# Substitutions in a minibinder against a Perisivirus HNH endonuclease

The target was an HNH endonuclease from Perisivirus.

Target sequence: MDYDCISKLIKYSPESGKLFWVKRDDVCKSWNTRYAGKEAFTATLNGYKYGKILGKNYYAHRIAWLIMNGEFADEIDHIDGNRSNNIYNNLRSVSHQNNMKNITMQSNNNSGVVGVYWNRSRCKWHAQIGVNGKSHHIGYFSNIDDAVNSRKKYEDIFGYHKNHGKGV

Starting binder sequence: MSREDKEMEKAMNEIDEVRDEMMEMLGAESKEELAEKILSNKELINSFSLEKRIKIKEVLQDIFQEYGLIYPPEYEEIFEKR

In silico complex, binder last:
């Protein structure tokens, strides 16, 4: 199961660490009434959040990483040691950790721009924008300026003010 | 298979083992019956160690998830007392 499949079923909020069920056209109406837009992956296993997608179990942090980076990491570490804290800045790939230290100078949000994050496995900048409390994926960009400019276009479309990205 | 995929498989096998143990202990013949017996036997559950209660909670969560149900948050207190 890959990014294209999972992103149709689950949305991730990097700021809250929560996963949410997406409305589906392939299920009964009562399922959507009960689950669509509600938090997913609330069950725990050895302190980790987990859930089931199409009959298969996944840790929440693996799905969060997949959504942000486009592919699964081999191993993900929780920086603060809290296995239930899946805020994106609390997650790091063990195999990618040394490269990030050399590039980022110890910051998980190495762009300084709200909604623009480095995607480690794609080696690209990920742009996203929050609308009505939900994150919307904008795209992956090889250049940080392209990611930032694309997000600014979406800010104009959704009526966001300039100060959302200032100082962070 | 990734290290985390192997870890997940091992953890799910442990849930299966605890589930089977609880089914035998409580005389349950189905996962639905087991869930009912766990929820109705709060005094028994409270008599176990914290580690055991956490594993029983994990079993119950797995059963609820199989049926697409949300585990009621009011039951968390039963399994996390010292």
């Amino acid at each position: 199961m890959d990014y294209d499949c999972i992103s149709k079923l689950i949305k991730y909020s990097p700021e809250s660490g929560k996963l949410f069920w997406v409305k589906r056209d392939d299920v009964c109406k009562s399922w959507n009434t009960r689950y669509a837009g509600k938090e997913a992956f609330t069950a725990t296993l050895n302190g980790y959040k987990y859930g089931k997608i199409l009959g298969k179990n996944y840790y929440a942090h693996r799905i969060a990483w997949l959504i942000m980076n486009g592919e699964f990491a081999d191993e993900i570490d929780h920086i603060d040691g809290n296995r239930s804290n899946n805020i994106y800045n609390n997650l790091r790939s063990v195999s990618h950790q040394n490269n990030m230290k050399n590039i980022t100078m110890q910051s998980n949000n190495n762009s300084g721009v709200v909604g623009v994050y480095w995607n480690r496995s794609r080696c690209k900048w990920h742009a996203q924008i929050g609308v009505n409390g939900k994150s919307h994926h904008i795209g992956y960009f090889s250049n940080i300026d392209d990611a930032v400019n694309s997000r600014k276009k979406y800010e104009d479309i959704f009526g966001y003010h300039k100060n959302h990205g200032k100082g962070v | 298979m990734s290290r985390e995929d192997k870890e997940m498989e091992k953890a799910m096998n442990e849930i299966d083992e605890v589930r089977d143990e609880m089914m035998e202990m409580l005389g349950a013949e189905s996962k639905e019956e087991l869930a009912e017996k766990i929820l109705s036997n709060k005094e028994l559950i409270n008599s176990f160690s914290l580690e055991k209660r956490i594993k029983i909670k994990e079993v119950l969560q797995d059963i609820f998830q199989e049926y697409g149900l949300i585990y009621p948050p009011e039951y968390e207190e039963i399994f996390e007392k010292r």

All structures and binding effects described here were predicted by computation, and none was measured.

## Helices 1 and 4 and the adjoining loop

The first step, Q61E, was expected to improve binding. In binder helix 4, Glu61 lay against target Ala43 and hydrogen-bonded to the backbone and side chain of target Thr44, as Gln61 had. A carboxylate may accept these bonds more strongly than an amide, although nearby contacts also shifted, with binder Asp62 gaining a hydrogen bond to target Tyr50. This variant became the running best.

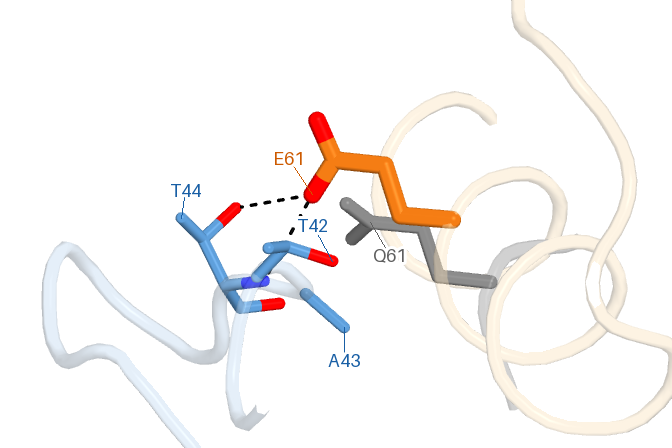
Q61E, with the old side chain in gray, the new one in orange, and target Thr42, Ala43 and Thr44 in blue. These views use one predicted model apiece and draw its polar contacts as dashes; the text counts only contacts that most of the models share.

The E7D variant, modelled with the target, seemed no different as a binder. Both acids at this helix 1 position only grazed target Tyr59, so shortening the side chain apparently cost little. Glu7 was retained.

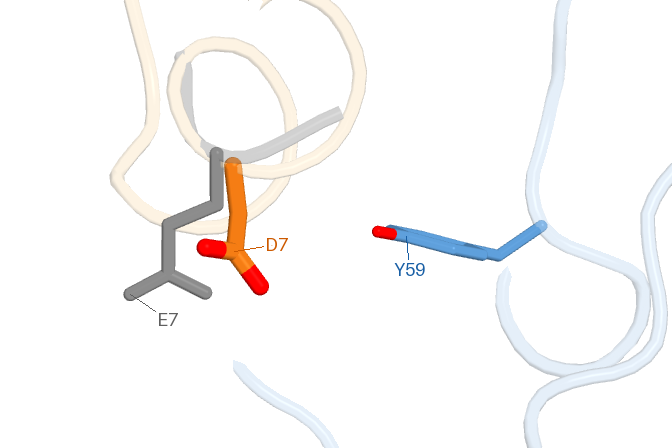
E7D beside target Tyr59.

With E7V+Q65M, predicted binding was far looser than for the running best. Binder Val7 remained marginal to target Tyr59. Binder Gln65 had hydrogen-bonded to the backbone of target Thr42, Ala43 and Tyr50, whereas Met65 rested against target Tyr50, Gly51 and Lys52. Losing the amide's bonds was the likelier cause, though neither substitution was tested alone. Both were discarded.

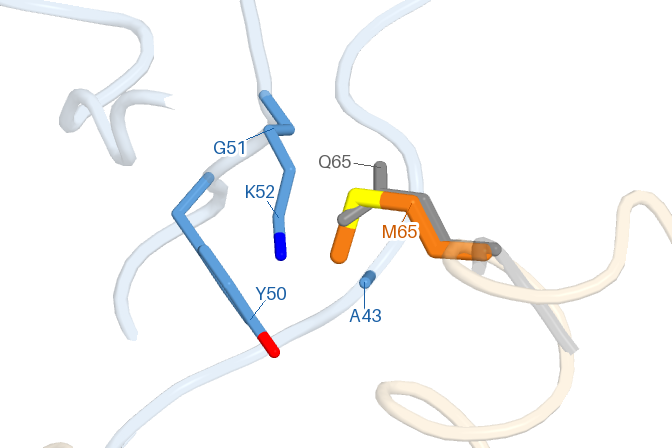
Q65M near target Ala43, Tyr50, Gly51 and Lys52, with the old binder laid onto the new pose.

For Y71N, the computed strength of binding fell. Tyr71, in the binder loop after helix 4, had only brushed target Thr42, and Asn71 made no lasting contact. So small a difference did not explain the result. Tyr71 stayed.

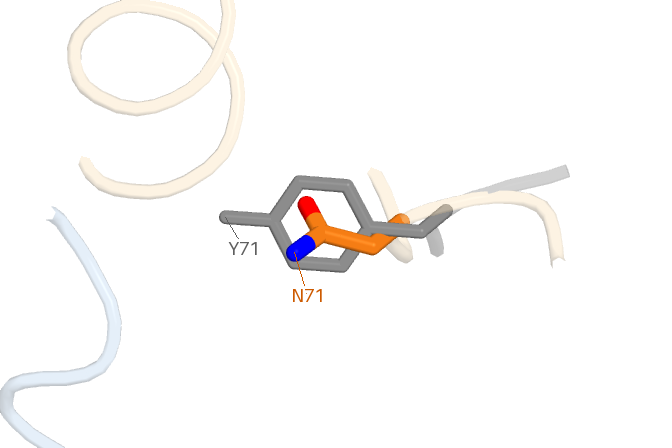
Y71N, with the old binder laid onto the new pose and no target residue close enough to draw.

M8Y+E66W was expected to weaken binding greatly. Binder Met8 had nestled among target Leu45, Tyr50, Asn57, Tyr58 and Tyr59, while binder Glu66 scarcely reached target Tyr35. The variant could not be placed reliably on the target and was dropped. A rigid ring may have fitted poorly where flexible methionine had sat, but the tryptophan could also have contributed.

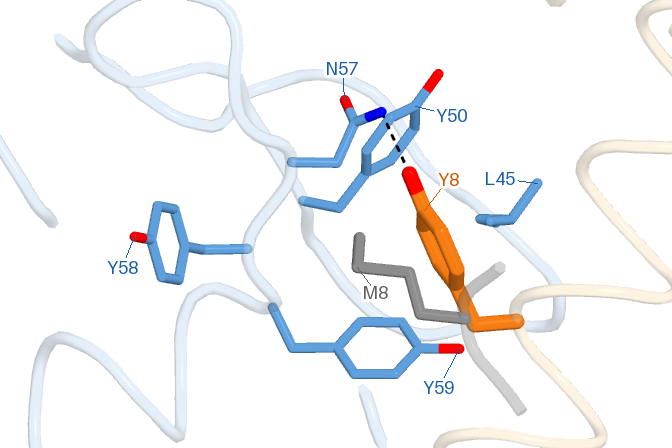
M8Y among target Leu45, Tyr50, Asn57, Tyr58 and Tyr59.

In the modelled complex, I15M+E76D appeared to be a stronger binder. In helix 1, Met15 leaned on target Leu45 as Ile15 had, while neither acid at position 76, in helix 5, engaged the target steadily. An unbranched chain may have suited Leu45 better, but the contacts did not establish which substitution helped. Both entered the running best.

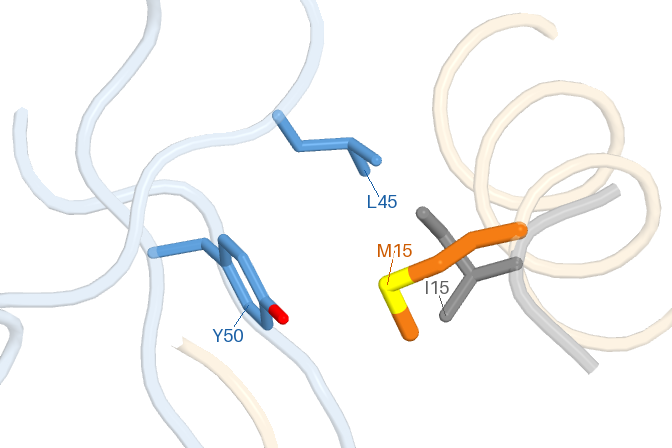
I15M beside target Leu45 and Tyr50.

## The polar contacts of helices 1 and 4

E4M+Q65G was predicted to bind far more loosely than the running best. Binder Glu4 had formed a salt bridge with target Arg62 and hydrogen bonds to target His61 and the Ile76 backbone; Met4 lay in the same area without those bonds. Binder Gly65, lacking a side chain, gave up glutamine's bonds to the target backbone. Either loss could have been costly, and the pair was rejected.

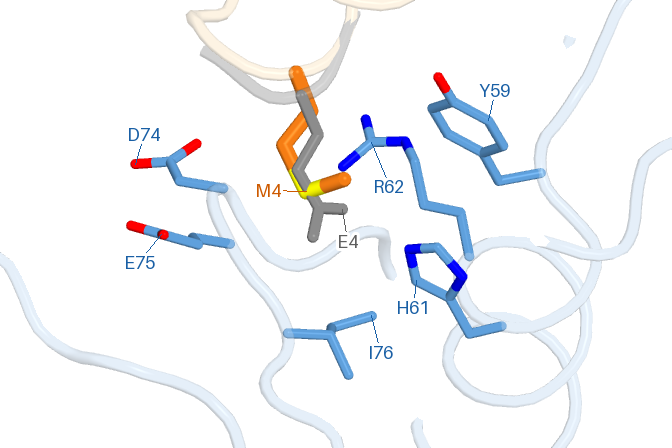
E4M with target residues including His61, Arg62, Glu75 and Ile76.

For E58K, predicted binding strength dropped sharply. In helix 4, Glu58 had lain against target Thr44 and Leu45 and hydrogen-bonded to the Asn46 backbone. Lys58 hardly reached Thr44, and binder Met15 and Glu61 also lost contacts with this target loop. The site seemed to need a hydrogen-bond acceptor, which lysine's side chain cannot supply. Glu58 was kept.

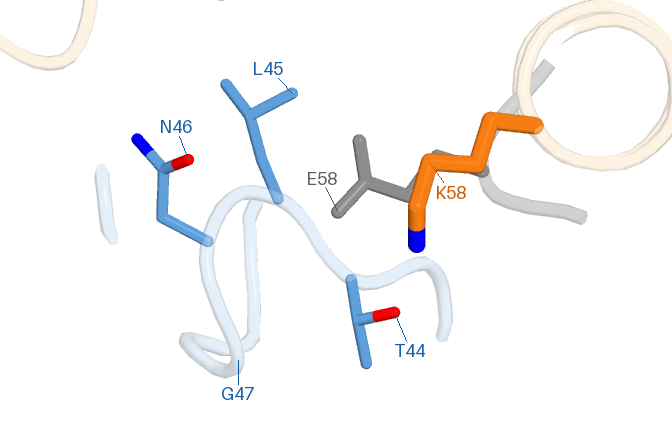
E58K beside target Thr44, Leu45, Asn46 and Gly47.

E61V was expected to reduce binding severely. Binder Val61 still met target Ala43 but could not reproduce glutamate's hydrogen bonds to target Thr44, and binder Gln65 lost its bonds to the backbone of target Phe41 and Thr42. Together with Q61E, this suggested that position 61 needed a polar group reaching the loop, preferably a carboxylate. Glu61 remained.

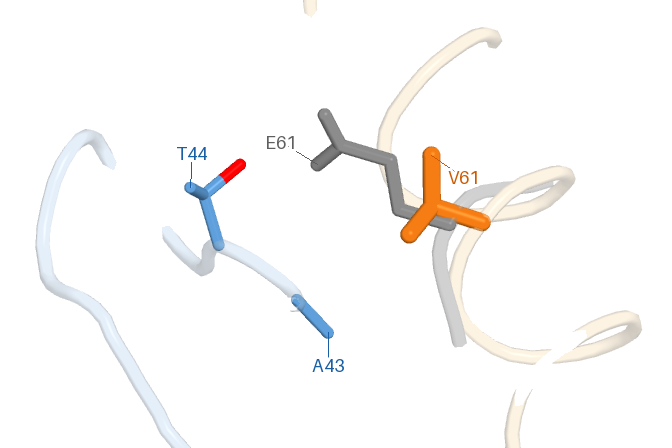
E61V beside target Ala43 and Thr44.

## The nonpolar face of helix 1

The M15L+E66G variant seemed, as modelled, to bind about as well as the running best. Binder Leu15 preserved the contact with target Leu45, consistent with some latitude among nonpolar side chains. Binder Gly66 lost the hydrogen bond that the Glu66 backbone had made to target Tyr35, with no evident net penalty. Neither substitution was carried forward.

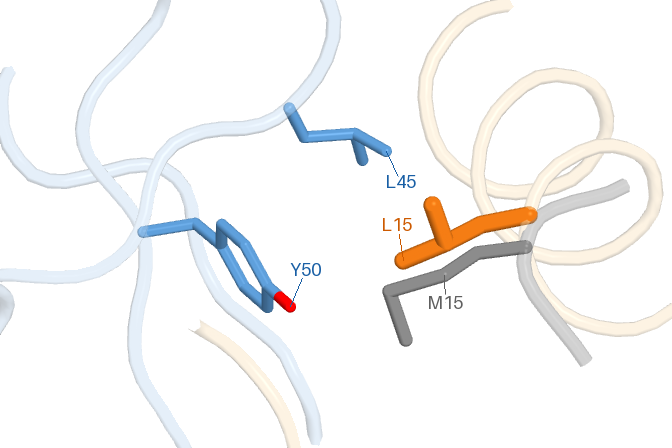
M15L beside target Leu45 and Tyr50.

M8A gave a far looser predicted binder than the running best. Binder Met8 had contacted target Tyr50, Asn57, Tyr58 and Tyr59; with alanine, no dependable binding arrangement emerged. A methyl group was presumably too small to cover this largely aromatic patch. Met8 was retained, its importance now shown in isolation.

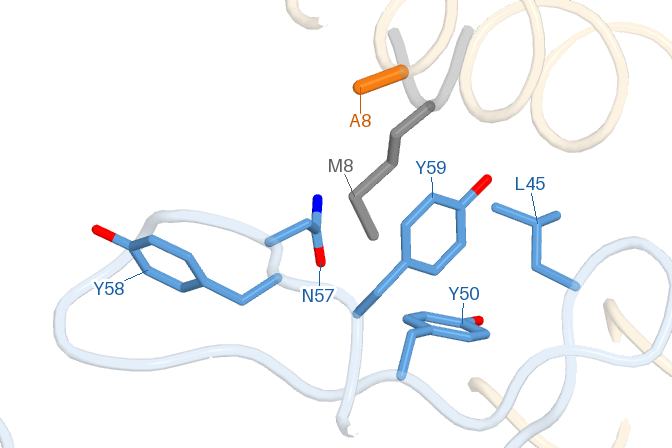
M8A laid onto the earlier design's pose, with target Leu45, Tyr50, Asn57, Tyr58 and Tyr59.

## The rim and outer surface

For Y67E, the computed strength of binding held steady. At the end of binder helix 4, tyrosine and glutamate alike only skimmed target Arg34 and Tyr35, and the new charge formed no salt bridge with the arginine. The running best was unchanged.

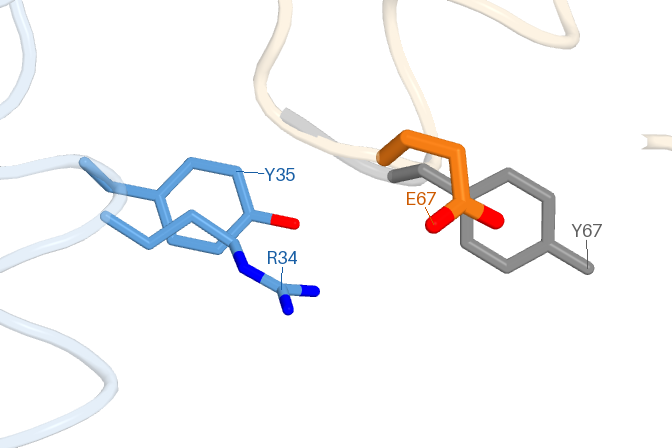
Y67E beside target Arg34 and Tyr35.

D62M+Y67N was expected to strengthen binding. Binder Met62 gave up aspartate's hydrogen bond to target Tyr50 and made only glancing contact with that residue and target Ala43. Binder Asn67 gained a hydrogen bond to target Arg34 through its own backbone, perhaps because the helix end settled differently. The contributions could not be separated, and both substitutions joined the running best.

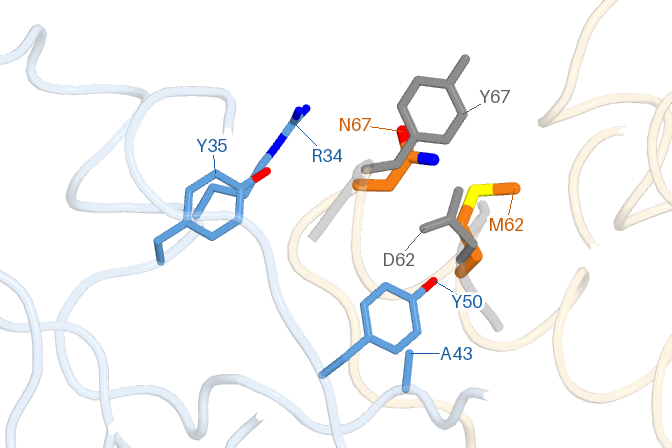
D62M+Y67N with target Arg34, Tyr35, Ala43 and Tyr50.

Modelled in the complex, E17A+L44F appeared neither stronger nor weaker. Binder positions 17, in helix 1, and 44, in helix 3, had no persistent target contact before or after. Binder Glu58 gained a hydrogen bond to target Thr44 without apparent benefit, and the pair was not adopted.

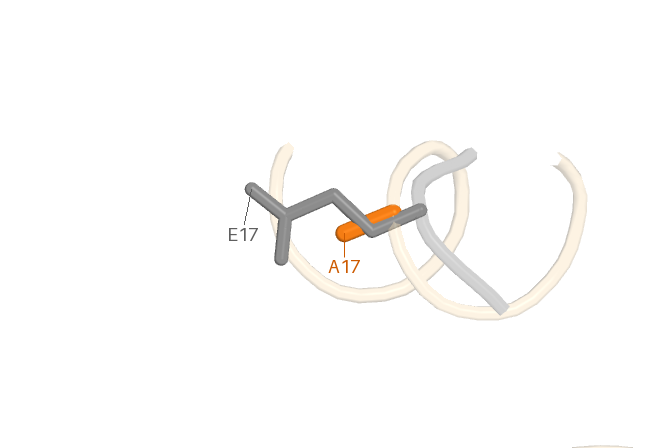
E17A, with no target residue close enough to draw.

R3M left predicted binding on a par with the running best. Arg3, at the start of binder helix 1, had by then only a tenuous contact with target Glu75, and Met3 had no stable partner. The positive charge therefore seemed dispensable, although Arg3 stayed.

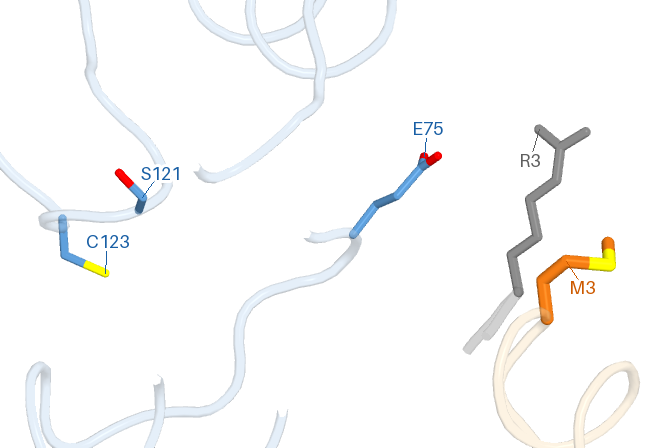
R3M with target Glu75, Ser121 and Cys123.

## The interface as a whole

The best design carried I15M+Q61E+D62M+Y67N+E76D. Its interface was modelled with confidence, and it was predicted to bind far better than the starting design.

Final binder sequence: MSREDKEMEKAMNEMDEVRDEMMEMLGAESKEELAEKILSNKELINSFSLEKRIKIKEVLEMIFQENGLIYPPEYDEIFEKR

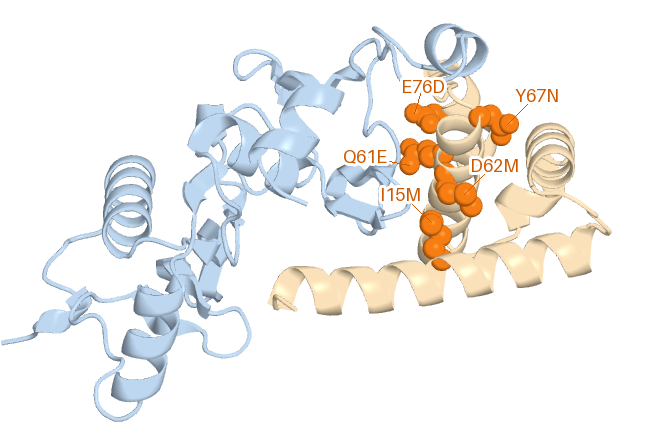
The final complex, with the target in pale blue, the binder in pale orange and the side chains differing from the start as orange spheres.

The predictions favored a binder that held the target loop around Thr44 and Leu45 with both nonpolar and polar contacts. Helix 1 supplied the nonpolar face: long, flexible Met8 reached the target's tyrosine-rich patch, and Ala11, Met12 and Met15 joined it around target Leu45. Helix 4 supplied hydrogen bonds, largely to the target backbone, through carboxylates at positions 58 and 61 and an amide at 65. Binder Glu4 and Asp5 paired with target Arg62, although Asp5 was never varied, and Glu4 and Gln65 were changed only in double substitutions.

At the rim, the predictions favored binder Met62 and Asn67 together, and tolerated changes at positions 3 and 7. They disfavored trimming Met8 to alanine, reversing the charge at 58, placing valine at 61 and replacing Tyr71 with asparagine, as well as both variants that removed the amide at 65.